Designing a nanobody against an archaeal ParE toxin

The binder covers a surface of ParE, the toxin of an archaeal parDE toxin-antitoxin system, made up of the N-terminal strand, the helices that follow it and a strand nearer the C-terminus. It is a 122-residue nanobody, and both chains are numbered sequentially, without an antibody numbering scheme.

Target: MFALQLSRTAQRALDKLPPNIARKIFTHLEELKRDPYRPRPLVDIAPVAGSENMYRLRVGKLRVEYEVDEKINIIKLLKIFSKKRKSDYR

Starting design: QVQLVESGGGSVQPGGSLRLSCVVSGYTFSGYEMGWFRQVPGKGLEWVSGILVGYGYTYYADSVKGRFTISQDNAKNTVYLQMNSLKPEDTAMYYCAAFPTGPGGEFGPIYWGKGTQVTVSS

Folding the sequences together gives this model.
Amino acid sequence: MFALQLSRTAQRALDKLPPNIARKIFTHLEELKRDPYRPRPLVDIAPVAGSENMYRLRVGKLRVEYEVDEKINIIKLLKIFSKKRKSDYR
Amino acid sequence: QVQLVESGGGSVQPGGSLRLSCVVSGYTFSGYEMGWFRQVPGKGLEWVSGILVGYGYTYYADSVKGRFTISQDNAKNTVYLQMNSLKPEDTAMYYCAAFPTGPGGEFGPIYWGKGTQVTVSS
Repeated sequence: MFALQLSRTAQRALDKLPPNIARKIFTHLEELKRDPYRPRPLVDIAPVAGSENMYRLRVGKLRVEYEVDEKINIIKLLKIFSKKRKSDYR
Repeated sequence: QVQLVESGGGSVQPGGSLRLSCVVSGYTFSGYEMGWFRQVPGKGLEWVSGILVGYGYTYYADSVKGRFTISQDNAKNTVYLQMNSLKPEDTAMYYCAAFPTGPGGEFGPIYWGKGTQVTVSS
């Protein structure tokens, strides 16, 4: 299982969200922490195109980009954003 | 400067309880995770429990869910791990850790305590 580290960018985005939406993200993150590489219920993930180490978790209209540091078992949350267009969605 | 100091470790019999404390100095209000890891000699670090400070969300490894409770007391800058129904397999060195969002860029430095030993044996 992995710990979480939020970037400043991700923390600022999270602070702007309604509490119920933030709770939903944290529910998905709880499951992500078990295995950040395997897609499954609550873990709708794909690698980020053009990046070697980044993944994107989908939570409704929101996307959470993250990297995994296996040396210290940390998931680093890089940014949280909403779908703006279909290309951002994928 | 952030410093983490653990206390509350010790020896107990199976079924016993211990409460670990992690006192934080230099703490700034943040949404970052603090939590507990443990290590058995010859094995890697295992994440045990975490709390997102400022948001109040708590998380547990499956092996401890229902037995361990993480909490915080912001007035004392302290994170606690209440450990109930202890088992021999809970024997490990327990480390407090903090994963702040800053200062010093998009991610802050990762801070670790020195650890406190928990031994569960008959």

Nothing is measured in a laboratory: every structure and outcome here is a computed prediction. Each variant is built on, and compared with, the baseline, meaning the best design so far.

(1) Y59F removes the hydroxyl from a CDR2 tyrosine that rests against target E30 and K33. The mutation is predicted to be tolerated, without displacing the baseline. F59 keeps both contacts and adds target L4, which suggests that the ring matters more than its hydroxyl.

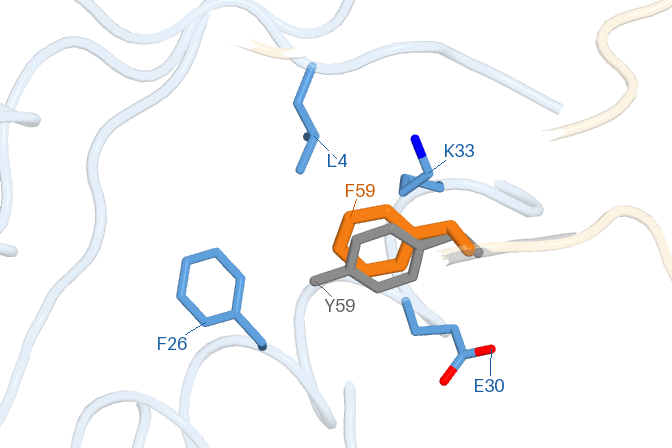
Y59F with target L4, F26, E30 and K33, showing the old side chain in gray, the new one in orange and the target in blue. Each close-up shows one of several predicted models, with close polar atoms joined by dashes; the text counts only contacts that most of the models share.

(2) Y55R replaces a CDR2 ring that lies against target L14 and F26 and hydrogen-bonds to D15, while T101W enlarges a CDR3 residue that touches target S7 and hydrogen-bonds to Q11. The variant comes out far behind in the prediction. No reliable binding pose emerges, so lost aromatic packing and crowding by the tryptophan are only possible explanations.

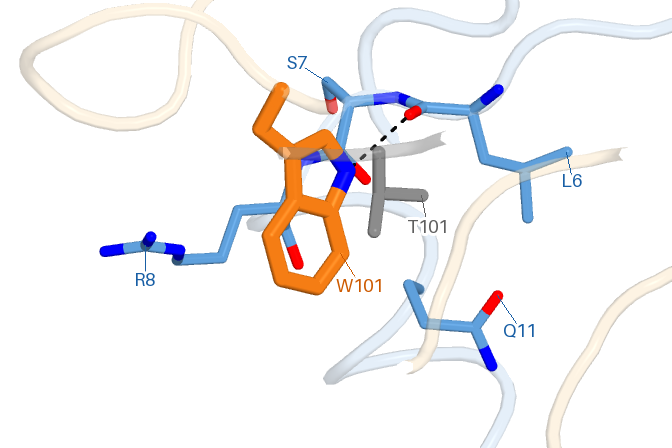
T101W with target L6, S7, R8 and Q11.

(3) E106D and F107W alter neighbors in CDR3. E106 hydrogen-bonds to target R8 and T9, and F107 lies across target Q5, L6, S7, K76 and L78. Together the mutations are predicted to be damaging. W107 adds target L77, but D106 retains only the backbone-to-backbone bond with R8, perhaps because aspartate is too short to make the others.

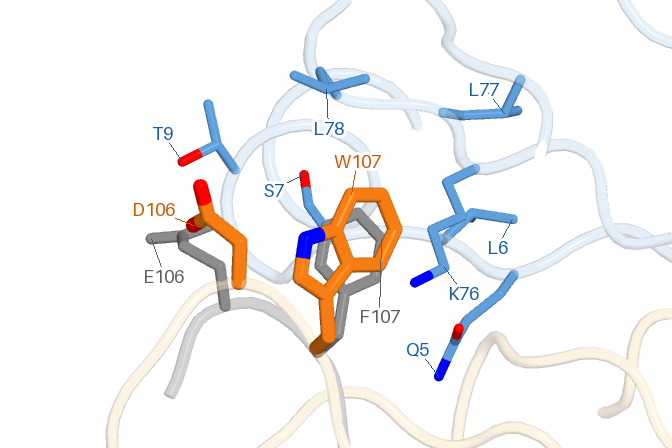
F107W and E106D with target Q5, L6, S7, T9 and K76 to L78.

(4) Y59W enlarges the ring beside target E30 and K33, and F99L trims a CDR3 residue touching target A3, Q5 and I74. The prediction puts this variant about level with the baseline, which stays. W59 gains target L4 and F26 while L99 loses A3, so the effects may be small or may cancel.

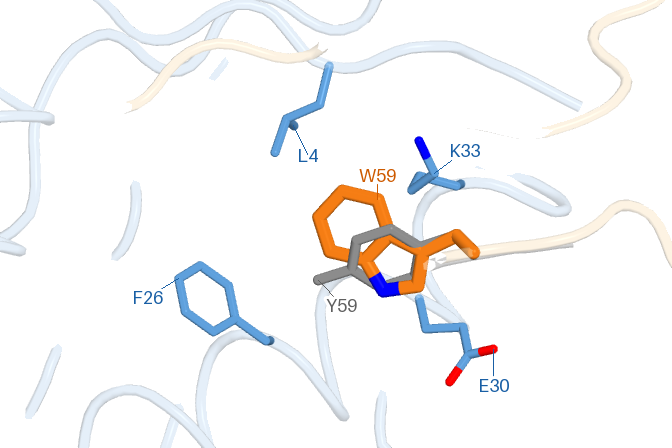
Y59W with target L4, F26, E30 and K33.

(5) E33F replaces a CDR1 glutamate that touches target A3, hydrogen-bonds to the L4 backbone and forms a salt bridge with K33. It comes with I110L, in CDR3 against target I74. The pair is predicted to be severely damaging, and the model cannot place the binder with confidence. Phenylalanine can make neither polar interaction, a plausible cause, although I110L may contribute.

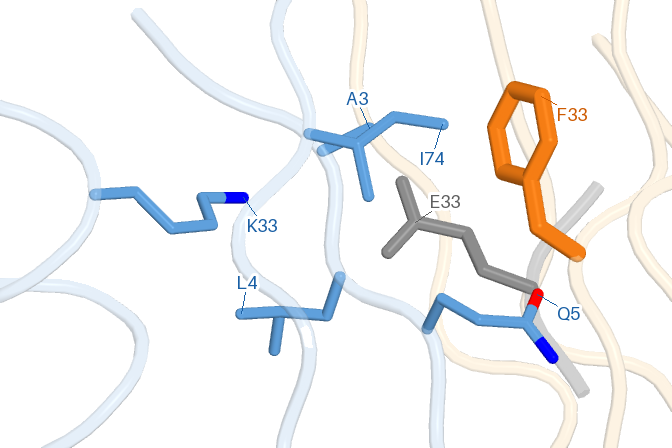
E33F with target A3, L4, Q5, K33 and I74.

(6) G31L adds a side chain where CDR1 only grazes target L6 and Q11, and T101Y replaces the threonine bonded to Q11. This variant falls behind in the prediction. Both new residues meet Q11 and Y101 reaches target R8, but the threonine's hydrogen bond and S7 contact disappear. The added bulk may fit poorly at the start of this helix.

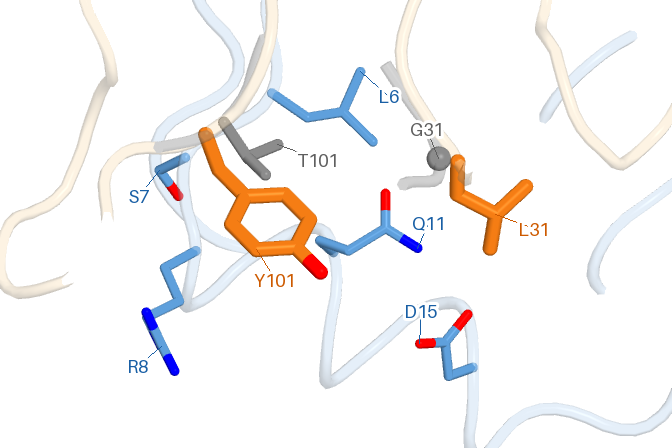
T101Y and G31L with target L6, S7, R8, Q11 and D15.

(7) G31V puts a branched side chain near target L6 and Q11, while E33Y replaces the glutamate paired with target K33 and the L4 backbone. The prediction leaves the variant far behind, with no dependable pose. An aromatic residue at binder position 33 again accompanies a large loss, which hints at a need for the carboxylate without clearing the valine.

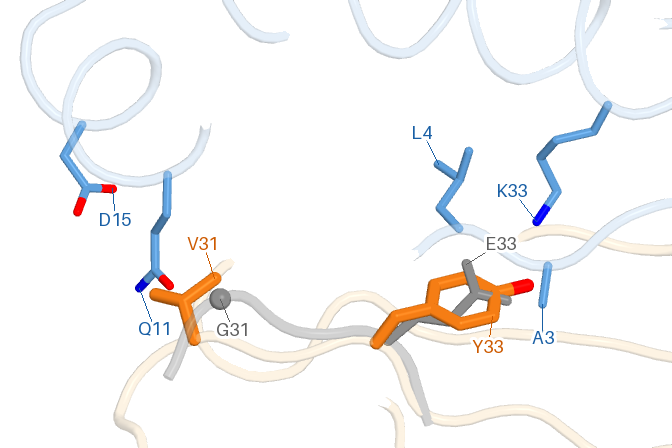
E33Y and G31V, laid onto the earlier design's pose, with target A3, L4, Q11, D15 and K33.

(8) L52M changes a CDR2 leucine touching target F26, and T101A shrinks the threonine beside target S7 and Q11. The variant comes out ahead in the prediction, and both mutations enter the baseline. M52 reaches target L6 as well as F26, while A101 sits against S7 and R8. The Q11 bond is lost, as are the bonds from binder E106's side chain to the target R8 and T9 backbone. Flexible methionine may fill the hydrophobic patch better, or alanine may let the loop settle closer; the two cannot be separated.

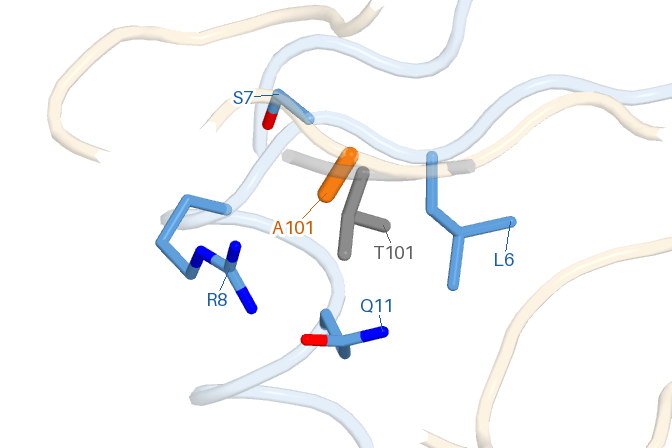
T101A with target L6, S7, R8 and Q11.

(9) Y57W replaces a CDR2 tyrosine that touches target R23 and F26 and now bonds to the R23 backbone. G108Y replaces a CDR3 glycine whose backbone bonds to target Q5. The combination is predicted to be damaging. W57 gains target A22 but loses the hydrogen bond, and Y108 adds no contact. Binder Y55 also leaves target F26 and binder G102 loses its bond to R8, suggesting that the larger rings disturb their neighbors.

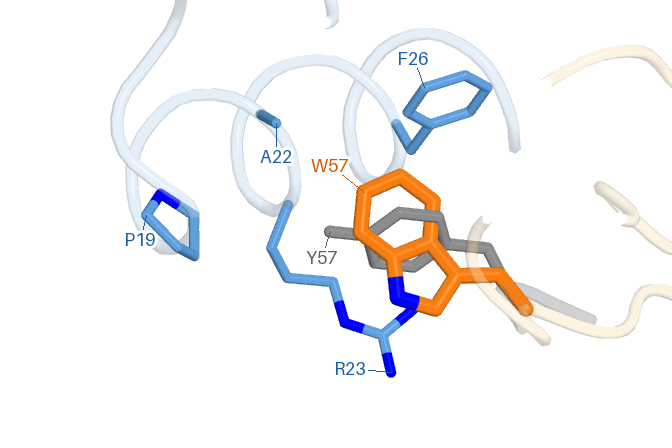
Y57W with target P19, A22, R23 and F26.

(10) G102K alters a CDR3 glycine whose backbone hydrogen-bonds to target R8. It comes out behind in the prediction. K102 only brushes R8, possibly because the two positive charges repel or because the loop needs glycine's flexibility.

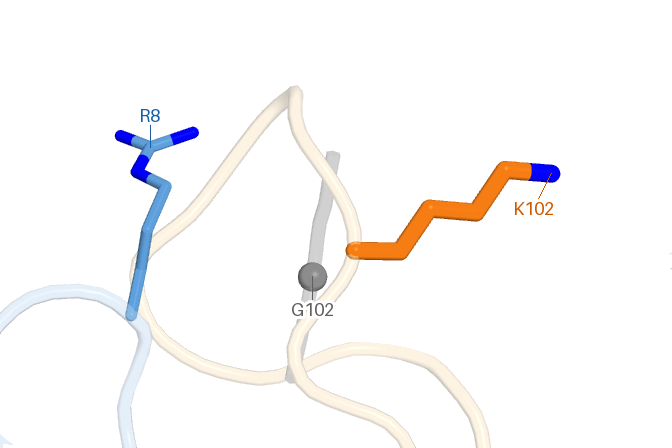
G102K with target R8.

(11) Y32R changes a CDR1 residue in marginal contact with target Q11, and E106H replaces the glutamate whose backbone pairs with target R8. The predicted effect is damaging. R32 finds no steady partner and H106 scarcely meets S7 and R8, while binder G102 and G104 form new backbone bonds in this region. The loop appears to rearrange, perhaps because it has lost an acidic residue near the arginine.

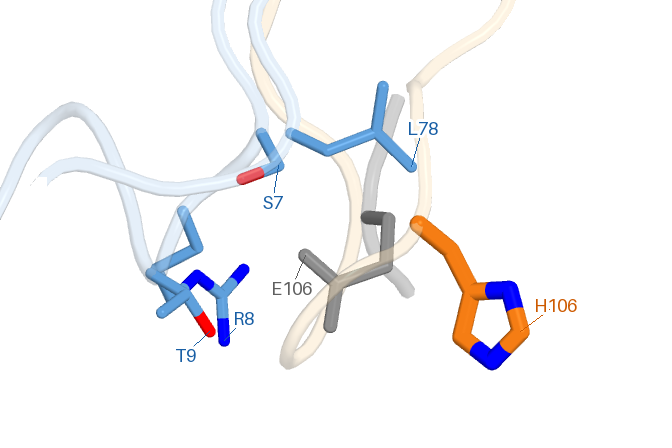
E106H with target S7, R8, T9 and L78.

(12) A101F enlarges the alanine against target S7 and R8, and F107W enlarges the ring spanning target Q5 to S7 and K76 to L78. The baseline stays ahead in the prediction. F101 trades S7 for Q11, W107 loses L77, and binder P100 loses its backbone bond to target Q5, despite new bonds from binder G105 and E106. Every aromatic tried at 101 accompanies a loss, consistent with limited room, though none is tested alone.

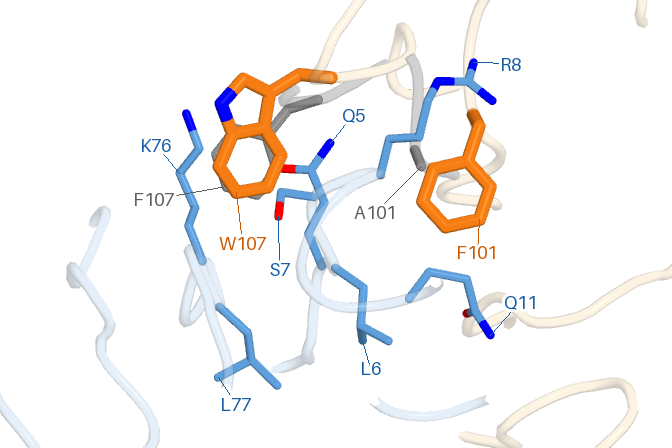
F107W and A101F with target Q5 to R8, Q11, K76 and L77.

(13) E33S shortens the partner of target K33 and the L4 backbone, and F99I replaces the ring against target A3, Q5 and I74. These mutations are predicted to be highly damaging. S33 keeps the L4 bond but not the salt bridge, and I99 touches only Q5. The framework gains contacts, while CDR1 and CDR2 lose others with target Q11, R23 and E30. A hydrogen bond alone may not replace the charge, although isoleucine could share the blame.

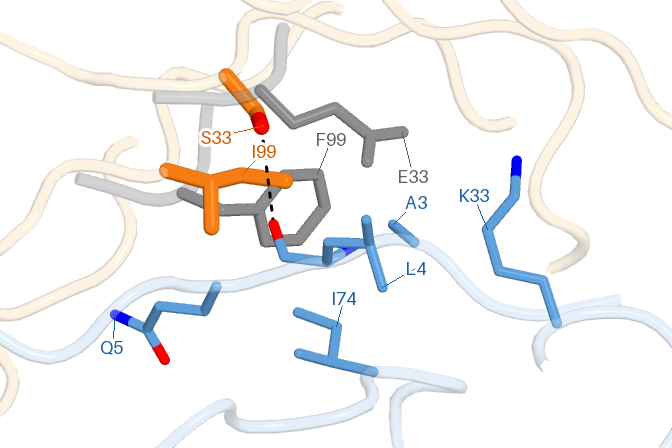
F99I and E33S with target A3, L4, Q5, K33 and I74.

(14) F99Y adds a hydroxyl to the ring beside target A3, Q5 and I74. The prediction places it behind the baseline. The contacts are unchanged and do not explain the loss; one possibility is that the hydroxyl is buried without a partner.

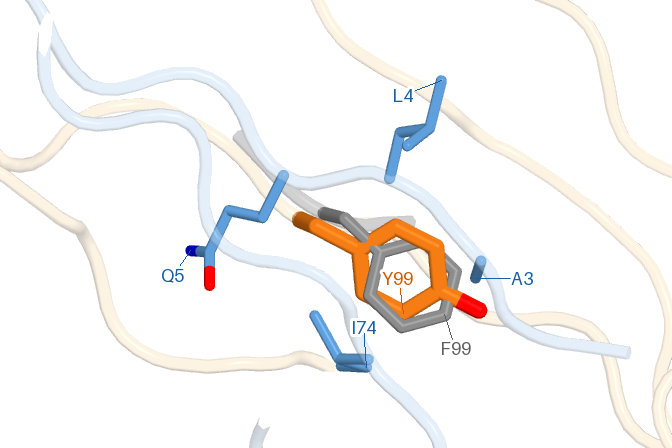
F99Y with target A3, L4, Q5 and I74.

(15) Y59F, beside target E30 and K33, is now combined with F99L, beside target A3, Q5 and I74. The pair is predicted to be advantageous and is carried forward. F59 adds target F26. L99 gives up A3, but the framework engages further: binder F37 meets target A3, W47 meets F2, and the L45 backbone bonds to N73. A smaller residue at 99 may let the framework approach. Both mutations appeared earlier in neutral variants, however, so the gain may depend on their pairing or on the changed baseline.

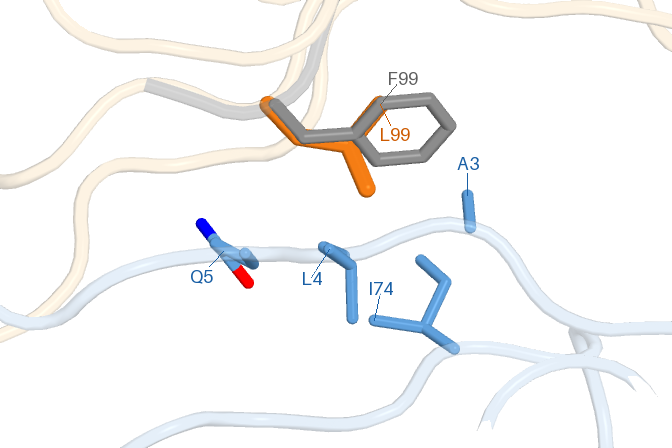
F99L with target A3, L4, Q5 and I74.

(16) F29D places a charge at a CDR1 position with no steady target contact. It comes out ahead in the prediction and joins the baseline. D29 has no steady contact either, and binder E106 loses a bond to target T9, so the contacts do not account for the gain. An effect on loop shape or overall charge is conceivable.

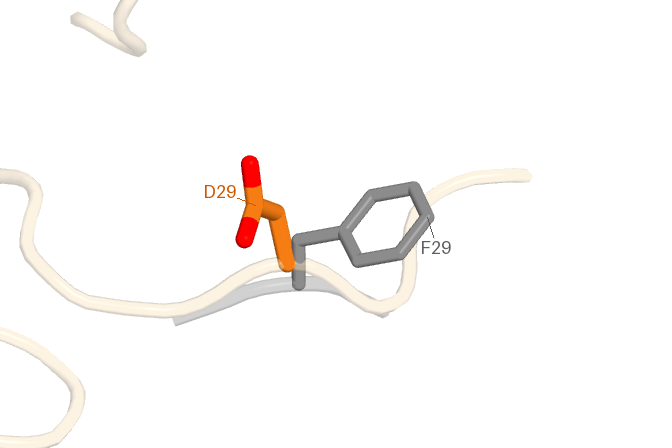
F29D, with no target residue near enough to be drawn.

The best design overall carries F29D, L52M, Y59F, F99L and T101A. It comes out far ahead of the starting design in the prediction, with a confidently modelled interface.

Final design: QVQLVESGGGSVQPGGSLRLSCVVSGYTDSGYEMGWFRQVPGKGLEWVSGIMVGYGYTFYADSVKGRFTISQDNAKNTVYLQMNSLKPEDTAMYYCAALPAGPGGEFGPIYWGKGTQVTVSS

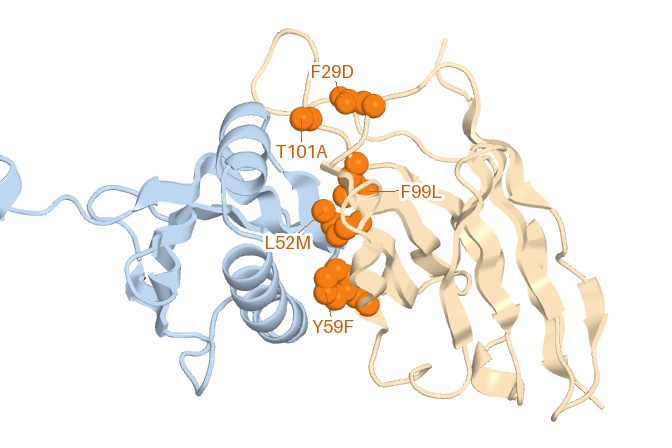
The final complex, with the target in pale blue, the binder in pale orange and the mutated side chains as orange spheres.

Against this target, the predictions favor a glutamate at binder position 33, bridging target K33 and the L4 backbone; every variant that replaces it falls far behind, though always alongside a second mutation. They favor hydrophobic cover of target F26 by M52, Y55, Y57 and F59, with the two tyrosines also bonding to target D15 and the R23 backbone. In CDR3, they favor leucine at 99 against target I74, phenylalanine at 107 across both strands, and small residues at 101, 102 and 108, with E106 retained and backbone bonds to target Q5 and R8. Framework W47 covers the target's N-terminus, D62 pairs with target R34, and aspartate is favored at binder position 29 for reasons that remain unclear. The mutations to avoid are tyrosine at 99 and lysine at 102 and, on the weaker evidence of paired mutations, added bulk at 31, 101 or 107.